# Nanobody substitutions against ribosomal protein uL10

The target is large ribosomal subunit protein uL10 from Rickettsiales.

Target sequence: MYKVDKASKEKLVANYSKLFNNYEAIFLIKNSGLSVLDSKSIRSQFKKIDSKFMVAKNSLAKIALKDTKFSSIHEHFTGPIAVAYSDDPVSASKLLIKFCEQNDKIDVVSGAILDKTLNKEEVIALSKMLTQEEIRAKIIGLVNAAASKVVRVLNEPGAKLARVIKAYAEKQ

Starting nanobody, numbered sequentially: QVQLVESGGGLVRTGGSLRLSCAASGSNSRILLAKWYRQAPGLQREWIATIYEDGTVRYASSVEGRFTGSRENEETVYLYLNNLEPEDTAVYYCEVLIASTLRSYWGQGTQVTVSS

Modelled complex:
Amino acid sequence: MYKVDKASKEKLVANYSKLFNNYEAIFLIKNSGLSVLDSKSIRSQFKKIDSKFMVAKNSLAKIALKDTKFSSIHEHFTGPIAVAYSDDPVSASKLLIKFCEQNDKIDVVSGAILDKTLNKEEVIALSKMLTQEEIRAKIIGLVNAAASKVVRVLNEPGAKLARVIKAYAEKQ
Amino acid sequence: QVQLVESGGGLVRTGGSLRLSCAASGSNSRILLAKWYRQAPGLQREWIATIYEDGTVRYASSVEGRFTGSRENEETVYLYLNNLEPEDTAVYYCEVLIASTLRSYWGQGTQVTVSS
């Protein structure tokens, strides 16, 4: 007997609304038949960066989305969709692109950071942002290649890079 | 505010080389993605290269092997045009996605003219 479906749907919508409101970025992934093992691997890796990866019930997610900062991505919920939720959109995009390169059953559709919608190319660009560690490695490599003793490291390069997405959010 | 300046165009002979520059300036003008386009008179704008922050570059088949994109720093990218031919004559444009705004900005273009 399915008479409680309305109450269950309302709880699911509330849960989606909580997810959308608790994270600064989301990414939409088309799921063409991800295996159980691969699904577990993806979820585990996202948990390590304090992020979440979940298959969407599109109709319910779209209802919850309406009154959130992510409302502009509504039209991208078509077909079998999974959603990644994160407060670290650079790390999340790097993980997603890595998985898409290793698995042809998933593909990034789009993303949203605050009120900005990103197309696939822009998500890829985000995944290729240099982290603090990557910038430090490039500086160290330039010093070694030049046989130079010291290249003055600009103060707080990692803090500057980590603030890029937050600075965008603060301008809203 | 972000301001985008393209430069480096000019007149060169067939077989010559040029370096085009695309520089973003202003507060927080870090380039996530830069794309180079060109438009010859009477033709549609043609994508020619995409440069990511990590230095990866993708090229249109029409220019691969002759043109090289690179990143100078977080605010400046280059496009090296080598073995230029008269068919490369066009206005070259840069479009950049800026990290702090997540918006794209276009330069006004720089003219490249290749004489036979």

All structures and binding effects here are predictions, not measurements, and may be mistaken.

## Round 1: Thr56Gln

Q: What does Thr56Gln do in the binder's CDR2 loop?

A: Computed binding falls sharply relative to the starting design, which remains the baseline. Thr56 only grazes target Lys128, and with glutamine the binder cannot be placed reliably. So slight a contact does not explain the loss.

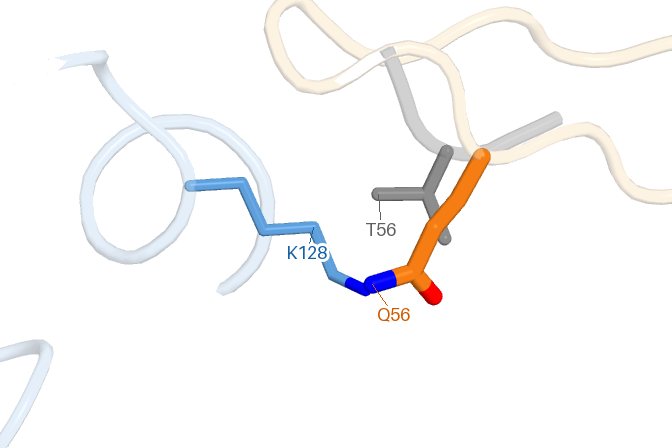
Thr56Gln near target Lys128, with the old side chain gray, the new one orange and target residues blue. Each close-up shows one of several predicted models, with close polar atoms joined by dashes; only those that persist from model to model count as bonds in the text.

## Round 2: Glu53Pro

Q: How does Glu53Pro fare in the same loop?

A: It is strongly disfavored by the calculation. Glu53 rests against target Met129 and Leu130 and hydrogen-bonds to the Leu130 backbone. Proline's side chain cannot form that bond, which may be why no dependable complex emerges.

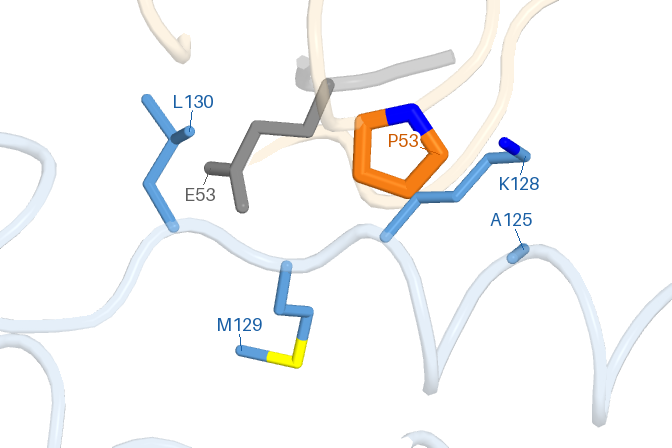
Glu53Pro overlaid on the baseline pose, with target Ala125, Lys128, Met129 and Leu130.

## Round 3: Ala99Gly

Q: What follows from Ala99Gly in CDR3?

A: The predicted effect is strongly negative. Ala99 has no lasting contact with the target, yet the glycine variant's placement is uncertain. Contacts offer no explanation, though glycine might loosen the loop.

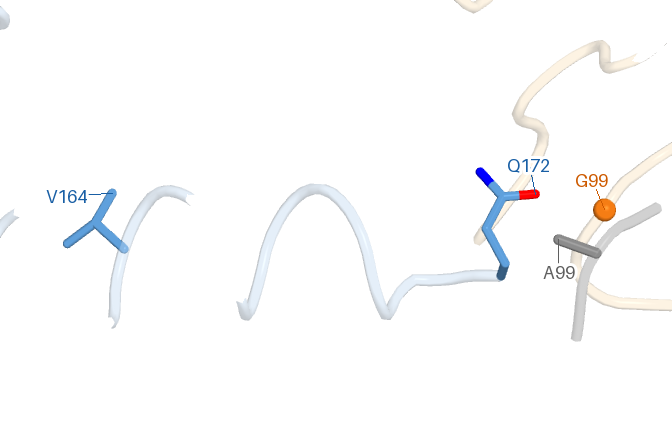
Ala99Gly with target Val164 and Gln172.

## Round 4: Leu33Ile

Q: How does Leu33Ile in CDR1 compare with the baseline?

A: It is predicted to diminish binding greatly. Leu33 nestles against target Glu121 and Ala125, while the isoleucine variant finds no convincing fit. Isoleucine is the same size but branches nearer the backbone, so shape probably matters here.

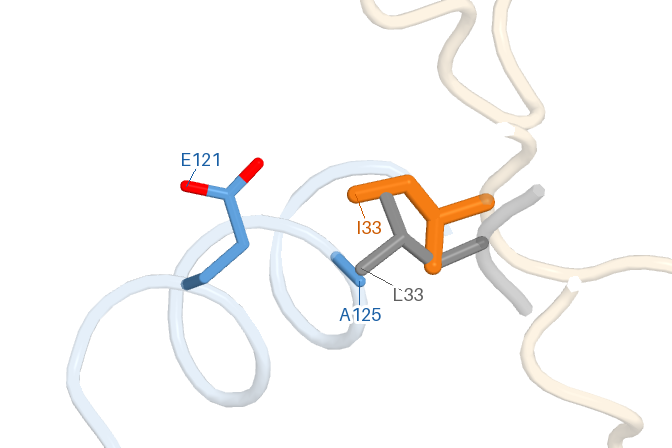
Leu33Ile with target Glu121 and Ala125.

## Round 5: Tyr52Asn

Q: What happens with Tyr52Asn in CDR2?

A: Computed binding goes down steeply. Tyr52 lies across target Ile124, Ala125 and Lys128, and with asparagine the binding mode is unresolved. A small polar amide probably cannot reproduce the ring's fit against this helix.

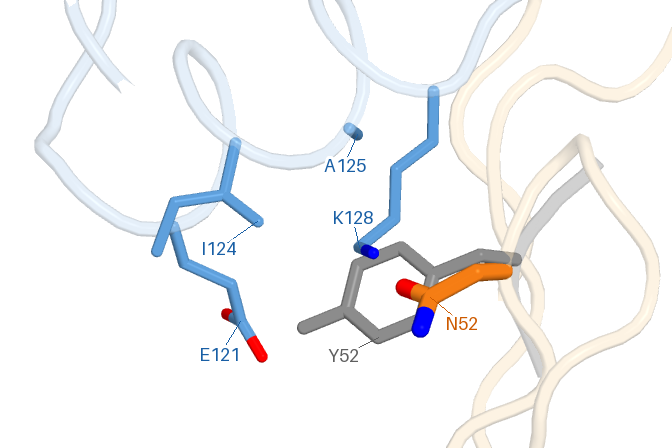
Tyr52Asn overlaid on the baseline pose, with target Glu121, Ile124, Ala125 and Lys128.

## Round 6: Arg30Ile

Q: What is the effect of Arg30Ile in CDR1?

A: The calculation heavily disfavors it. Arg30 hydrogen-bonds to the backbone of target Leu130. Isoleucine has no side-chain donor, a plausible reason why the variant has no well-defined position on the target.

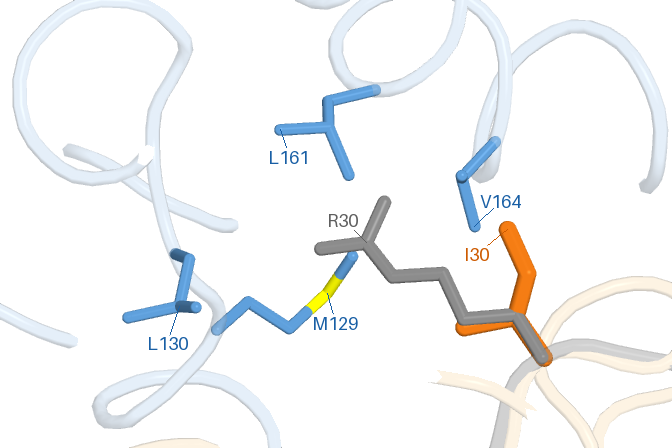
Arg30Ile overlaid on the baseline pose, with target Met129, Leu130, Leu161 and Val164.

## Round 7: Glu53Arg

Q: What does reversing a CDR2 charge with Glu53Arg do?

A: Predicted binding drops markedly. Glutamate's contacts with target Met129 and Leu130 give way to an uncertain complex. Neither arginine nor proline offers a side-chain acceptor, suggesting that the hydrogen bond to the Leu130 backbone matters.

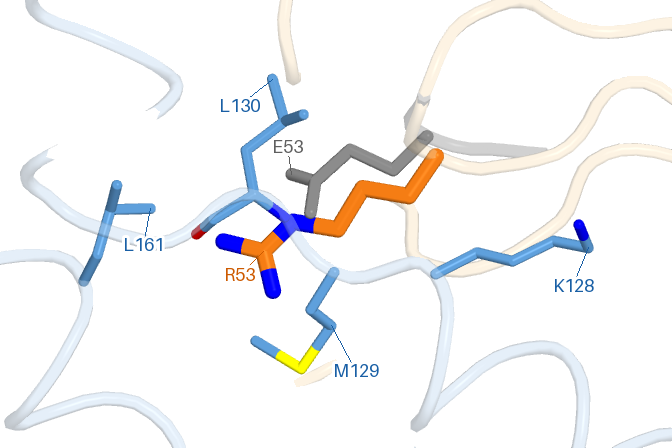
Glu53Arg overlaid on the baseline pose, with target Lys128, Met129, Leu130 and Leu161.

## Round 8: Ser100Arg

Q: How does CDR3 respond to Ser100Arg?

A: Computed binding is essentially unchanged, and the baseline stays. Neither serine nor arginine touches the target consistently, which may explain the tolerance. A backbone-to-backbone hydrogen bond between binder Asp54 and target Lys128 disappears without evident net cost.

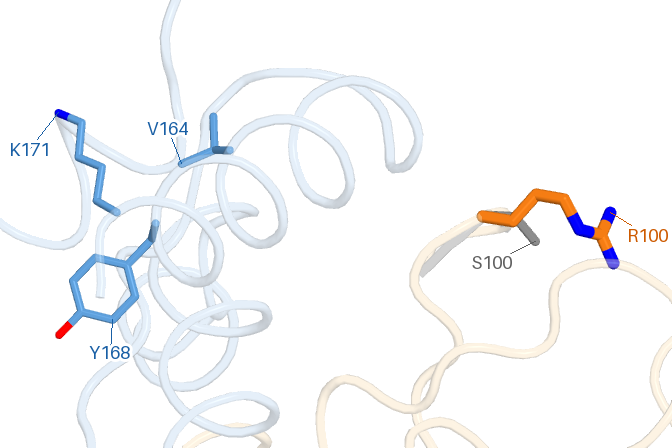
Ser100Arg with target Val164, Tyr168 and Lys171.

## Round 9: Thr50Ile

Q: What comes of Thr50Ile in CDR2?

A: The predicted effect is negative. Both residues merely brush target Glu121, but the binder shifts position. Replacing a hydroxyl with nonpolar bulk may suit the nearby carboxylate poorly.

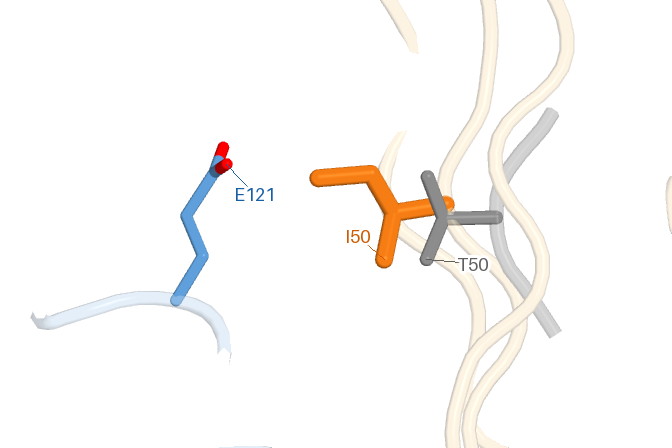
Thr50Ile with target Glu121.

## Round 10: Leu102Ser

Q: How does Leu102Ser in CDR3 turn out?

A: It is predicted to diminish binding severely. Leu102 leans on target Ile113 and Lys116, and the serine variant cannot be positioned with confidence. Serine is probably too short and polar to cover that isoleucine and the lysine's hydrocarbon stem.

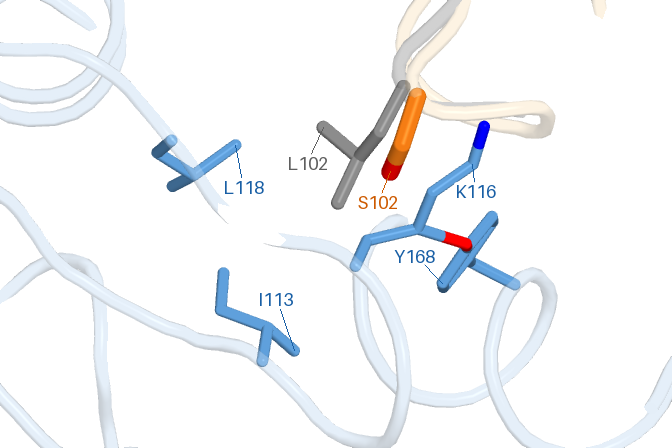
Leu102Ser overlaid on the baseline pose, with target Ile113, Lys116, Leu118 and Tyr168.

## Round 11: Lys35Tyr

Q: What does the calculation make of Lys35Tyr in CDR1?

A: It is strongly disfavored, so the starting design is still the baseline. Lys35 presses against target Glu121 and forms a salt bridge with it, whereas tyrosine yields no trustworthy arrangement. Lost charge pairing is a likely cause, perhaps compounded by the ring's bulk.

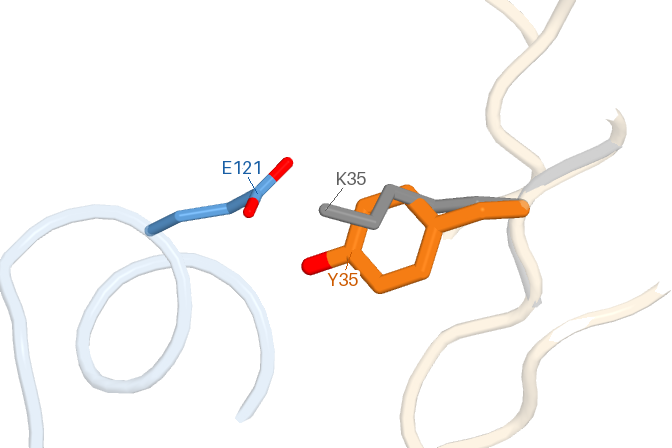
Lys35Tyr overlaid on the baseline pose, with target Glu121.

## Round 12: Leu32Ile

Q: What happens with Leu32Ile in CDR1?

A: Computed binding goes up, and this variant becomes the baseline. Both side chains sit against target Met129, so the contacts alone do not explain the gain. Isoleucine's branching may suit the methionine or the loop's conformation better.

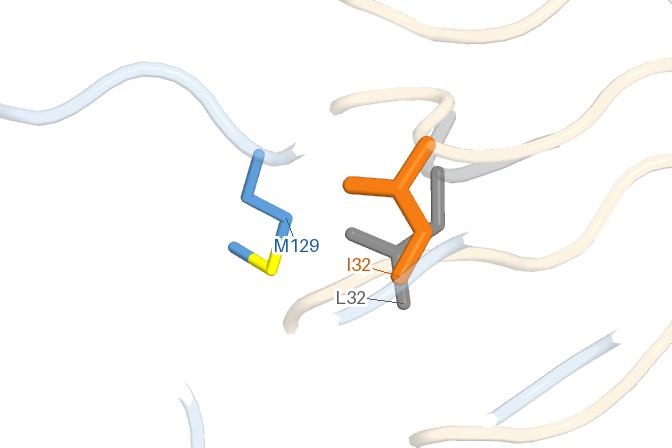
Leu32Ile with target Met129.

## Round 13: Leu97Phe

Q: How does Leu97Phe in CDR3 fare?

A: It is predicted to boost binding and joins Leu32Ile in the baseline. Leu97 touches target Glu122, while phenylalanine keeps that contact and also reaches target Leu118, plausibly burying more nonpolar surface. Elsewhere, binder Ile32 now meets target Ala125, and binder Thr50 hydrogen-bonds to target Glu121. Part of the benefit may therefore come from a snugger interface overall.

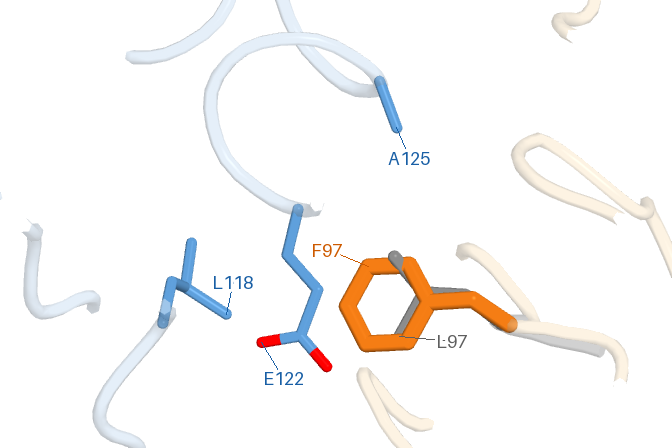
Leu97Phe with target Leu118, Glu122 and Ala125.

## Round 14: Tyr52Asn

Q: What does Tyr52Asn do on the updated baseline?

A: The predicted effect is again strongly negative. Without the ring against target Ile124, Ala125 and Lys128, no reliable complex is found. The retained substitutions apparently cannot compensate for losing this packing.

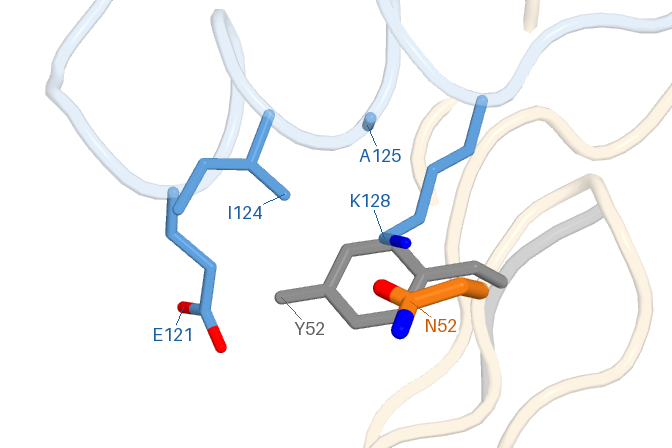
Tyr52Asn overlaid on the updated baseline pose, with target Glu121, Ile124, Ala125 and Lys128.

## Round 15: Phe97Gly

Q: What results from Phe97Gly in CDR3?

A: Computed binding goes down sharply. Phe97 covers target Leu118 and Glu122, but glycine makes no persistent contact, and the binder moves. Binder Ile32 leaves target Ala125, and binder Thr56 leaves target Lys128.

Binder Arg30 trades its hydrogen bond to the target's Leu130 backbone for one to the Thr131 backbone and a salt bridge with target Glu134, while binder Tyr52 picks up target Glu121. These new contacts seem unable to replace the lost packing.

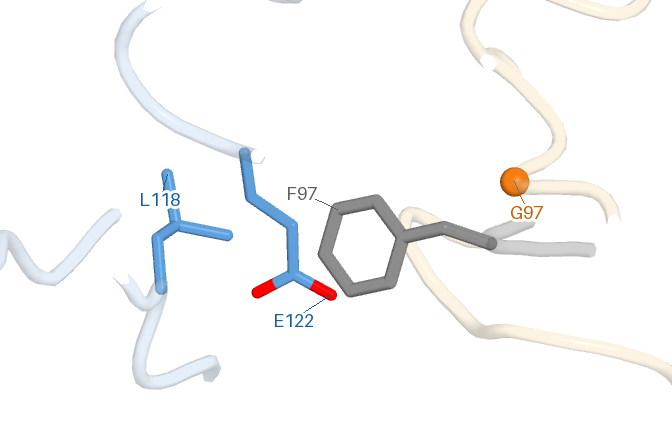
Phe97Gly with target Leu118 and Glu122.

## Round 16: Tyr52Trp

Q: How does Tyr52Trp in CDR2 compare with the baseline?

A: It is heavily disfavored by the calculation and is not kept. Tyrosine fits against target Ile124, Ala125 and Lys128, whereas tryptophan leaves the binder's placement in doubt. Together with the asparagine results, this suggests that the site needs tyrosine's particular size and shape.

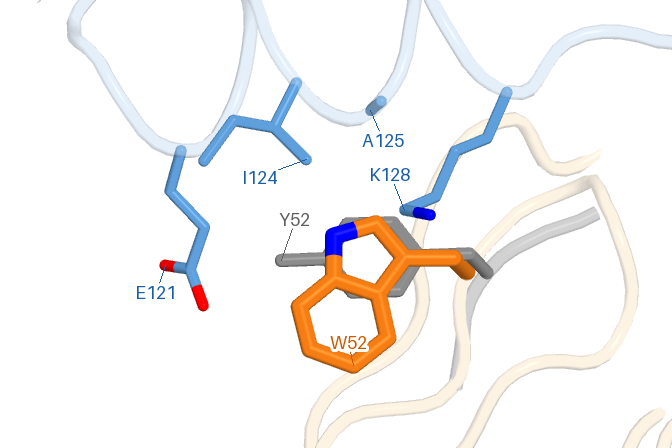
Tyr52Trp overlaid on the baseline pose, with target Glu121, Ile124, Ala125 and Lys128.

## Final design: Leu32Ile/Leu97Phe

The best design overall carries Leu32Ile/Leu97Phe. It is predicted to bind better than the starting nanobody, and its interface is modelled with confidence.

Final sequence: QVQLVESGGGLVRTGGSLRLSCAASGSNSRIILAKWYRQAPGLQREWIATIYEDGTVRYASSVEGRFTGSRENEETVYLYLNNLEPEDTAVYYCEVFIASTLRSYWGQGTQVTVSS

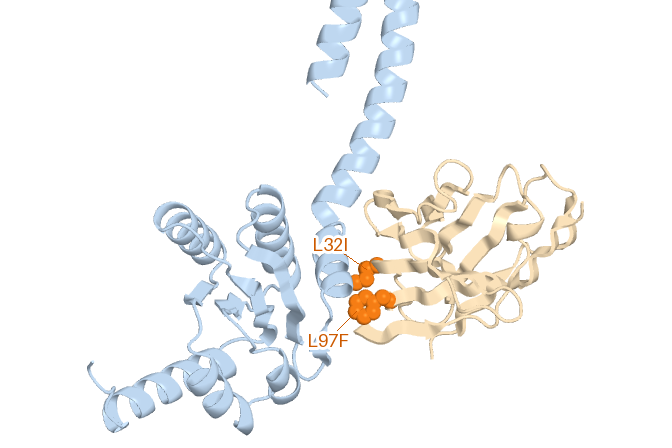
The final complex, with the target pale blue, the binder pale orange and the Leu32Ile/Leu97Phe side chains as orange spheres.

## What this target wants from a binder

The predictions favor closely fitted nonpolar and aromatic side chains along the target's Glu121 to Lys128 helix and its flanking strand and loop residues. On the binder, that means phenylalanine at 97 against target Leu118 and Glu122, and isoleucine at 32 against target Ala125 and Met129. It also means keeping binder Leu33 and Tyr52 on the helix, and binder Leu102 on target Ile113 and Lys116.

Around this packing, they favor matched polar partners. Target Glu121 forms salt bridges with binder Lys35 and Arg58, the latter untested by substitution, and a hydrogen bond with binder Thr50. Binder Arg30 and Glu53 hydrogen-bond to the target's Leu130 backbone, while binder Asp54, also untested, pairs with target Lys128.

The predictions argue against removing the polar groups at binder positions 30, 35, 50 and 53, shrinking 97 or 102 to a tiny residue, or resizing 52 in either direction. Binder Thr56 and Ala99 are worth keeping despite little or no contact, whereas position 100 tolerates arginine. Even conservative substitutions need judging site by site: leucine to isoleucine is favored at 32 and strongly disfavored next door at 33.